# Fitting a two-helix binder to a Bacilli recombinase

The target, a recombinase family protein from Bacilli (possibly just one domain), poses a mixed chemical problem. Its site combines oily side chains, which favor burial, with strand and loop backbone, whose polar groups need partners in water or protein. A 69-residue minibinder has to accommodate both.

Target sequence: MIIAYARVSSTDQNVERQIEALKKHGAEKIFVEKKSGVSAIHREEFNHALSFVREGDFFMVEAIDRLGRNYGEVIQTVHTLKEKQVGLMVTSVPLLSEPIGDPL

Starting binder: SIKEDALEQLRFAPVFLKDNADELLALNKKYVPDGSEEGADKFGKKMSKMFEKAYAEHVKEMKALMAAS

Computed backbone of the complex, before any changes:
């Protein structure tokens, strides 16, 4: 299952465009967190997304900086994904496409 | 495949973080010392630019090796 996490500004148009981009890349469930408020301070939606993913799932973000607010947090998130055997999908980078093996 | 791409990114990410640790730590210290949201955003944008460049080069190299085999 492809699980996406998006952290968005308060503009509704920007939020909608981010969600549509993630859906185009194959996101099946999207966790959305606004930058403001107490939930953003504690990263509640981010932590819910990480708790939701299981072995064989894929964790999708638009950029690697969505995995943390500083260097240490990004390292911790990558470590968590490796421990859970959850694949990482960063939509802003090119793919190692395999034409013969691609199911789509 | 999607699975192969996702596993490759998961494998590459810690390599990127380790190979660029000195620069990333310097950027972290420069932009995030007060824990501000603005500082974290500036750090994140620079790190993401570095990762996107590094992974694009990685993909290009992998495709060249696959074509040569």
């Amino acid at each position: 299952m492809i699980i996406a996490y998006a952290r968005v500004s308060s503009t509704d148009q920007n939020v909608e465009r981010q969600i549509e981009a993630l859906k185009k890349h194959g996101a099946e469930k999207i966790f959305v967190e606004k930058k403001s408020g107490v939930s953003a301070i504690h990263r509640e939606e981010f932590n819910h997304a990480l708790s939701f993913v299981r072995e064989g799932d894929f964790f999708m973000v638009e950029a690697i900086d969505r995995l943390g607010r500083n260097y240490g947090e990004v390292i911790q998130t990558v470590h968590t994904l490796k421990e859970k055997q959850v694949g990482l999908m960063v939509t802003s980078v090119p793919l190692l496409s395999e034409p013969i093996g691609d199911p789509l | 495949s999607i699975k192969e791409d996702a596993l490759e990114q998961l494998r590459f990410a810690p390599v990127f973080l380790k190979d660029n640790a000195d620069e990333l730590l310097a950027l972290n210290k420069k932009y995030v010392p007060d824990g501000s949201e603005e500082g974290a955003d500036k750090f994140g944008k620079k790190m993401s630019k570095m990762f996107e460049k590094a992974y694009a080069e990685h993909v290009k190299e992998m495709k060249a090796l696959m074509a040569a085999s």

All structures and binding effects here are predictions, not measurements. Each mutant is built from and compared with the reference, the best design so far. Replacements are always in the binder.

## A21G+E37R+F51M

Keep or cut A21G+E37R+F51M? Cut; predicted binding worsens. In helix 2, binder F51 lies against target I64, V90 and V93, whereas methionine reaches only I64. R37 gives up the salt bridge to target R7 and hydrogen-bonds to the target's K35 backbone instead. Position 21 still only grazes target Y71. Either lost interaction could contribute.

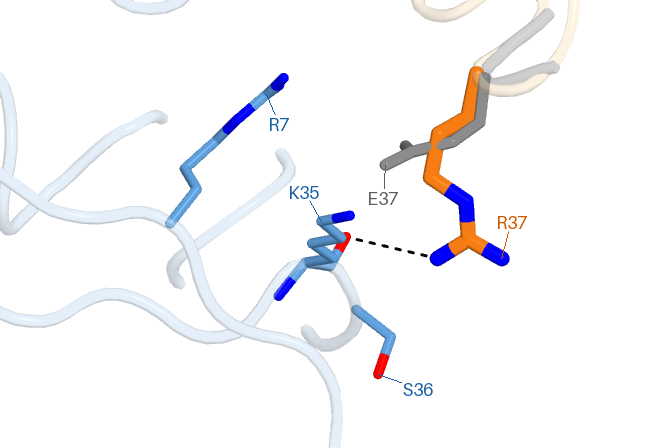
E37R near target R7, K35 and S36, with the old side chain gray, the new one orange and target residues blue. In every panel, a dashed line is a polar contact in that particular model; the text follows the consensus of the predictions, so the two can differ.

## I2T+E4R

Does I2T+E4R hurt or help? It helps predicted binding, and this mutant becomes the reference. At the start of helix 1, T2 keeps isoleucine's contact with target M89 and adds F58. Position 4 has no steady contact before or after. Threonine may suit this edge of the site, but the replacements are not tested separately.

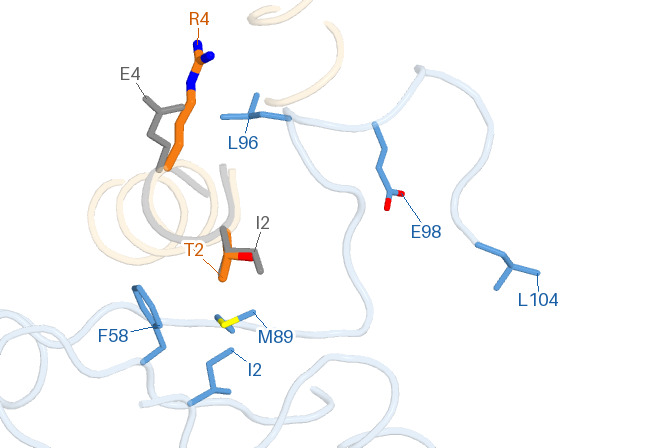
I2T+E4R with target residues including F58, M89 and L96.

## K3M+L10F

How does K3M+L10F affect the bound state? The modelled complex is strongly destabilised. M3 meets target F58 as lysine does. F10 adds target V86 and G87 to leucine's L81, K82 and L88, but binder A6 loses its backbone hydrogen bond to target L88. The ring may be wedging helix 1 away from that strand.

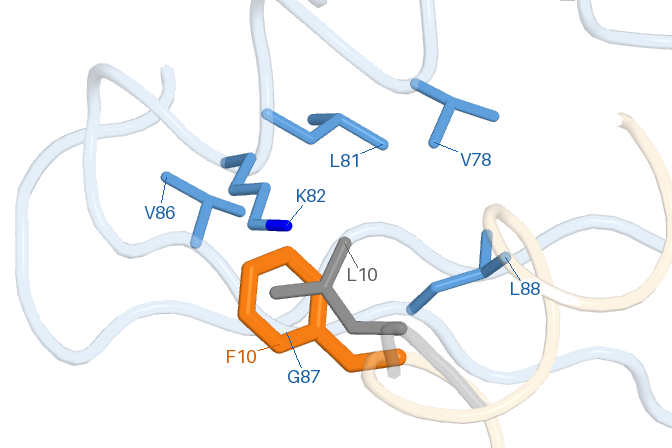
L10F among target L81, K82, V86, G87 and L88.

## Q9Y

What would you expect from Q9Y? Expect much weaker binding. In helix 1, Q9 touches target L88 and hydrogen-bonds to the V90 backbone. Tyrosine keeps both, spreads onto M89, V90 and V93, and bonds to the V93 and P94 backbone. Binder T2 and E52 lose target F58 and S92, respectively. The ring may fit at its neighbors' expense, though the contacts leave so large a penalty unexplained.

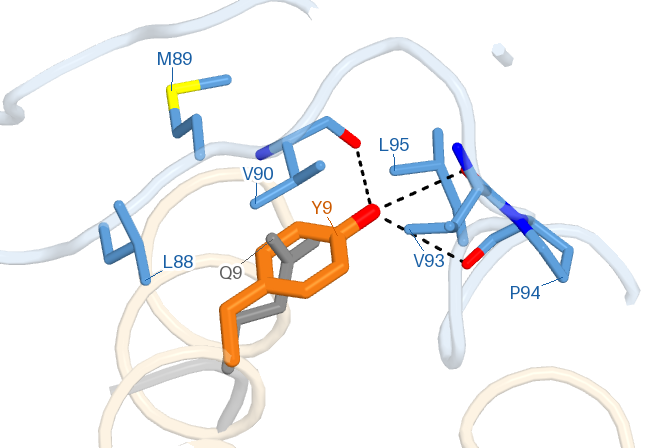
Q9Y beside target L88, M89, V90, V93 and P94.

## Q9R+S48T

Is Q9R+S48T affinity-enhancing, affinity-reducing or neutral? It is predicted to be neutral, so the reference stays. R9 rests on target L88 and V90 without glutamine's hydrogen bond, and binder D5 loses its hold on target L96. In helix 2, T48 preserves serine's bonds to the side chain and backbone of target D65. The Q9 bond thus seems dispensable here.

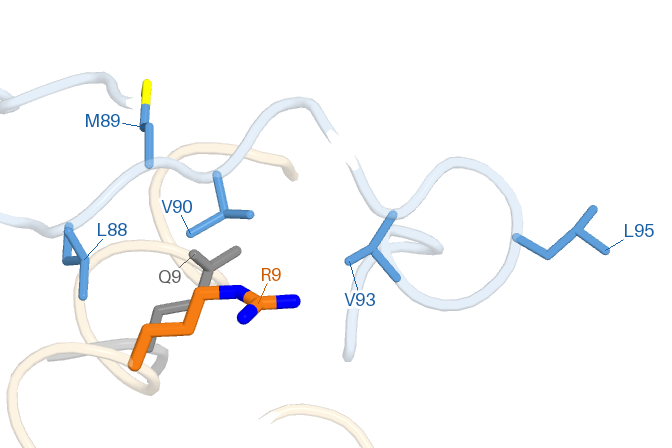
Q9R beside target L88, M89 and V90.

## Q9R+L10I+S48T

How does Q9R+L10I+S48T compare with the reference? It is predicted to fall far short, and no reliable bound arrangement emerges. The only addition to the previous mutant is L10I, at the position facing target L81, K82 and L88. Isoleucine branches closer to the backbone and may fit poorly in this combination, but there are no trustworthy contacts to check.

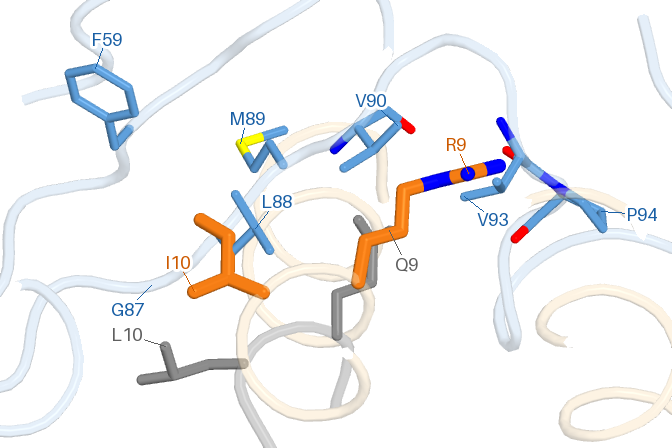
Q9R+L10I laid onto the earlier design's pose, near target G87, L88, M89 and V90.

## L17M+K45F+F51L

What is your call on L17M+K45F+F51L? Cut; computed binding worsens sharply. In helix 1, M17 retains target Y71, V74 and I75 but loses V78. L51, like methionine earlier, holds target I64 alone, suggesting that phenylalanine's broad ring is needed to reach V90 and V93. Position 45 stays marginal to target D65. The penalty cannot be assigned to one replacement.

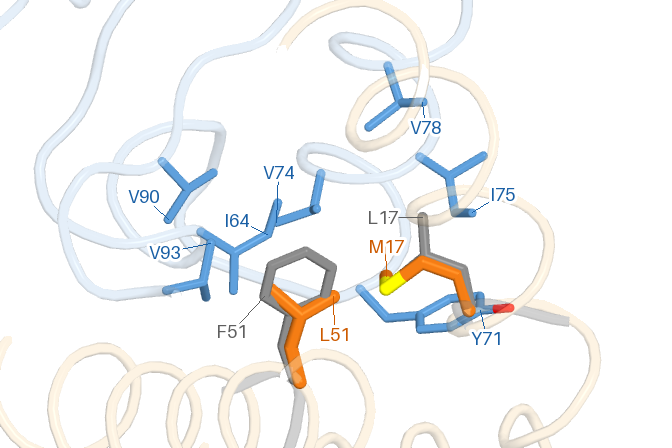
L17M+F51L with target I64, Y71, V74, I75, V78, V90 and V93.

## S48T+S69Q

Does S48T+S69Q help or hurt? Neither, by prediction, and it is not carried forward. T48 keeps a hydrogen bond to the side chain of target D65, though not its backbone. Terminal position 69 has no lasting contact either way. Either small hydroxyl residue appears adequate opposite this aspartate.

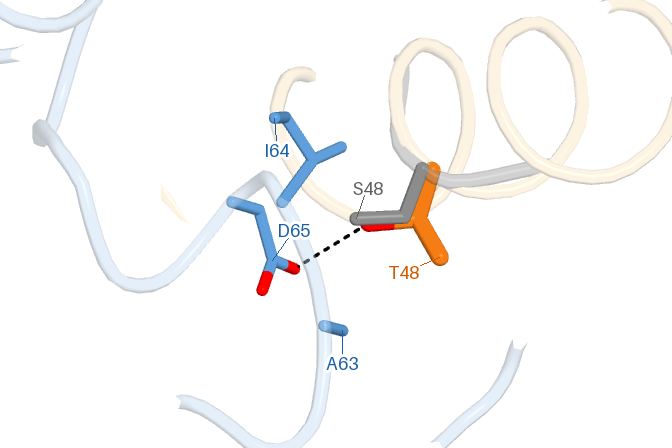
S48T beside target A63, I64 and D65.

## D5E+A21N+K63I

What does D5E+A21N+K63I do to the bound state? It is predicted to destabilise it. E5 keeps aspartate's contacts with target L95 and L96 but loses the hydrogen bond to S97. Late in helix 2, I63 cannot replace lysine's bonds to the backbone of target L95, E98 and P99, and touches only I100. N21 gains a bond to target Y71, apparently too little to compensate.

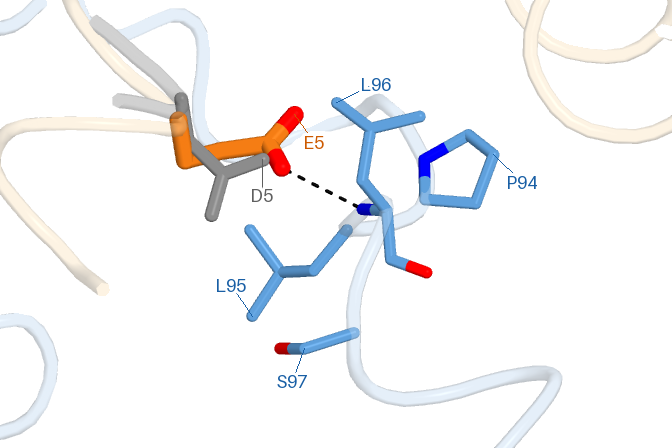
D5E beside target P94, L95, L96 and S97.

## L10I+E57K

What should L10I+E57K do against the target? Expect roughly unchanged binding; the reference stands. I10 preserves leucine's packing against target L81, K82 and L88 and adds G87. Position 57 stays clear of the target with either charge. Isoleucine can evidently fit here, so its earlier poor showing probably depends on the accompanying replacements.

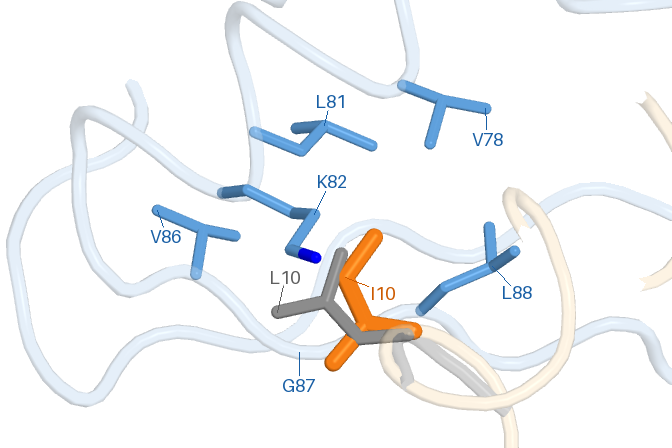
L10I among target L81, K82, G87 and L88.

## L10I+P33A+S36T

How would you classify L10I+P33A+S36T? It is predicted to enhance affinity and becomes the reference. I10 again adds target G87, while positions 33 and 36 have no steady target contact before or after. Those replacements might settle the end of helix 1 and the connecting loop, but the contacts do not explain the gain.

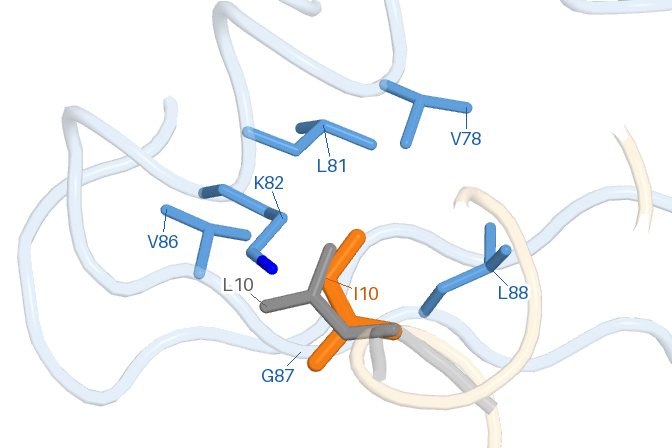
L10I with target V78, L81, K82, G87 and L88.

## K63N

How does K63N measure up? It is predicted to outperform the reference, and takes its place. Lysine bonds to the backbone of target L95 and E98 and touches L96 and I100. The shorter asparagine concentrates on target S97, bonding to both side chain and backbone. Binder D5 releases S97, while binder R4 engages the S97 backbone and L96, and binder S1 bonds to target E98. An amide, both donor and acceptor, seems well matched to this loop.

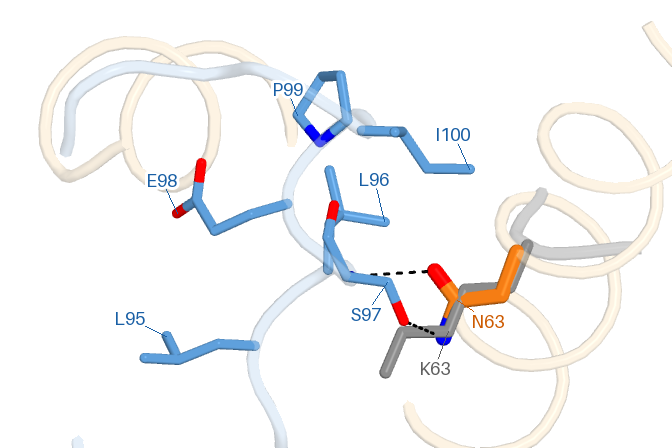
K63N beside the target loop from L95 to I100.

## K3Y+E8L+L17Q

Would you keep K3Y+E8L+L17Q? Cut it; predicted binding is far worse, with no dependable pose. In the reference, K3 meets target F58, E8 meets L96, and L17 lies among Y71, V74, I75 and V78. Putting polar glutamine into that oily patch is a plausible cause, but it is not isolated.

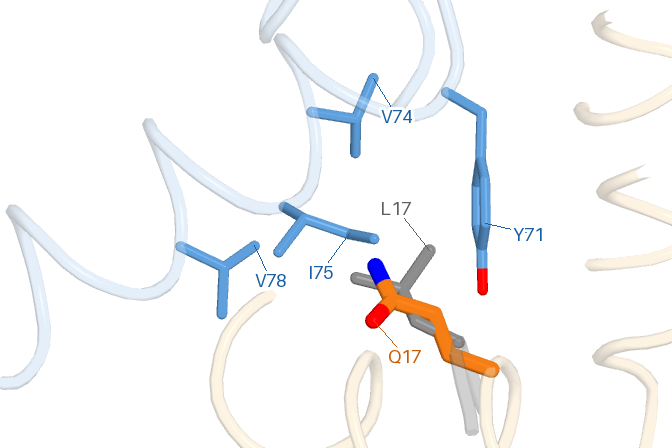
L17Q laid onto the earlier design's pose, near target Y71, V74, I75 and V78.

## A6P+P14D+V59L

Does A6P+P14D+V59L hurt or help? It hurts modelled binding. P6 retains target F58 but loses alanine's G87 contact and backbone bond to L88, and binder T2 disengages. D14 trades packing on target V78 for a salt bridge with K82. L59 touches target P94 and L96 as valine does. Proline may distort the start of helix 1, outweighing the new charge pair.

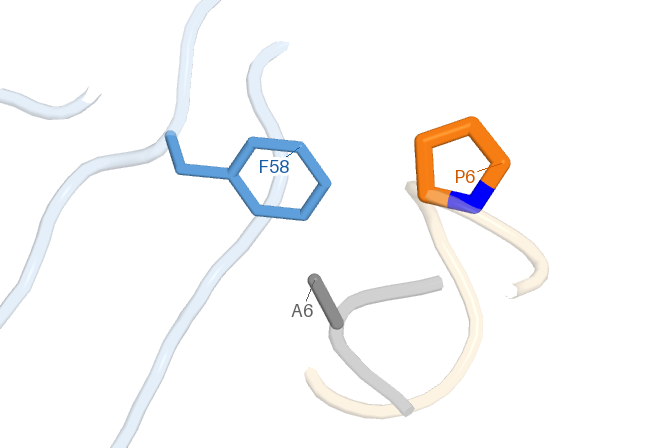
A6P beside target F58, with the old binder laid onto the new pose.

## K3S+A6P

How would you characterise the bound state with K3S+A6P? It is greatly destabilised in the prediction. S3 loses lysine's contact with target F58. P6 keeps the L88 backbone bond this time and swaps target G87 for M89. Binder S1 and T2 lose their partners in both A6P mutants, which points to a disturbed helix start, perhaps compounded by the short serine.

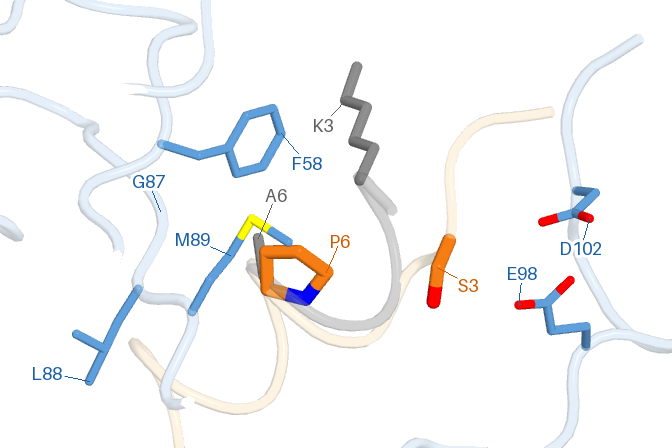
K3S+A6P with target F58, G87, L88 and M89.

## A6F+Q9S

What would you expect of A6F+Q9S? Expect far weaker binding. F6 touches target F58, M89 and L96 but forfeits G87 and the L88 backbone bond. S9 keeps target L88 without bonding to V90, and binder T2 loses target F58 and M89. Since the R9 mutant tolerates losing the V90 bond, crowding at position 6 is a reasonable suspect.

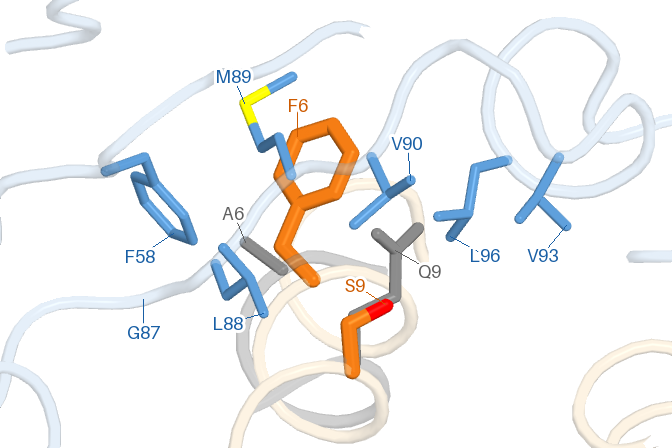
A6F+Q9S with target F58, G87, L88, M89, V90 and L96.

## I10Y

Is I10Y enhancing, reducing or neutral? It strongly reduces predicted affinity. Tyrosine keeps target K82 and G87 and gains V86, but abandons L81 and L88. As with F10, binder A6 loses target G87 and its bond to L88. This lone replacement supports the inference that a ring here pushes the helix off the strand.

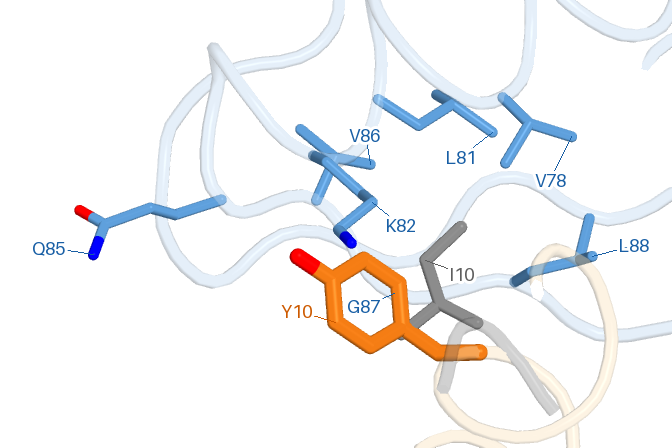
I10Y among target L81, K82, V86, G87 and L88.

## D5E

How does D5E fare against the reference? It is predicted to underperform. Both acids touch target L95 and bond to the L96 backbone, and glutamate even avoids aspartate's close approach to negatively charged target E98. Binder E52 loses its packing on target S92, but the contacts offer no clear explanation. Both D5E mutants are consistent with a preference for the shorter acid.

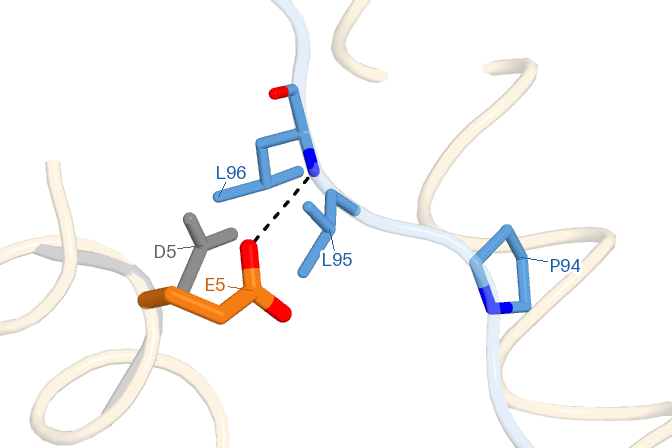
D5E beside target P94, L95 and L96.

## What this target wants

The best design carries I2T+E4R+L10I+P33A+S36T+K63N. Its modelled interface is confident, and it is predicted to bind far better than the start.

Final binder: STKRDALEQIRFAPVFLKDNADELLALNKKYVADGTEEGADKFGKKMSKMFEKAYAEHVKEMNALMAAS

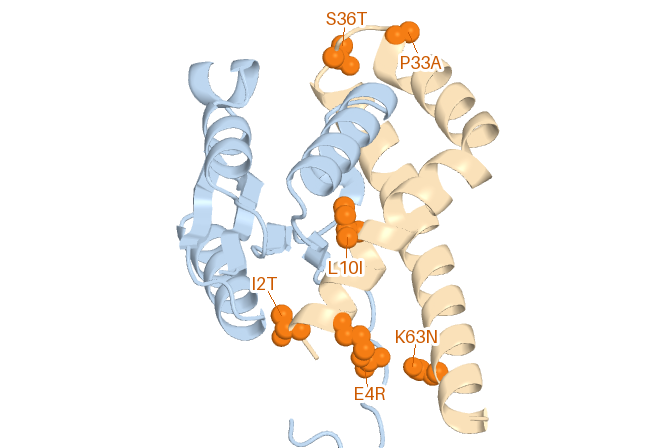
The final complex, with the target pale blue, the binder pale orange and side chains that differ from the start as orange spheres.

The predictions favor a close approach of helix 1 to the target strand around L88, with small alanine at binder position 6 and leucine or, depending on context, isoleucine at 10. They favor hydrophobic coverage from binder L17 on target Y71, V74, I75 and V78, and from binder F51 across target I64, V90 and V93, although both are only varied alongside other replacements.

Among polar positions, the preferred residues are aspartate at 5, glutamine (or possibly arginine) at 9, serine or threonine at 48 opposite target D65, and asparagine at 63 opposite target S97. T2 and K3 cover target F58.

The predictions argue against aromatic rings at 9 and 10, a longer acid at 5 and, less cleanly, proline or bulk at 6. Extra contacts at one residue seem worth little when they dislodge its neighbors.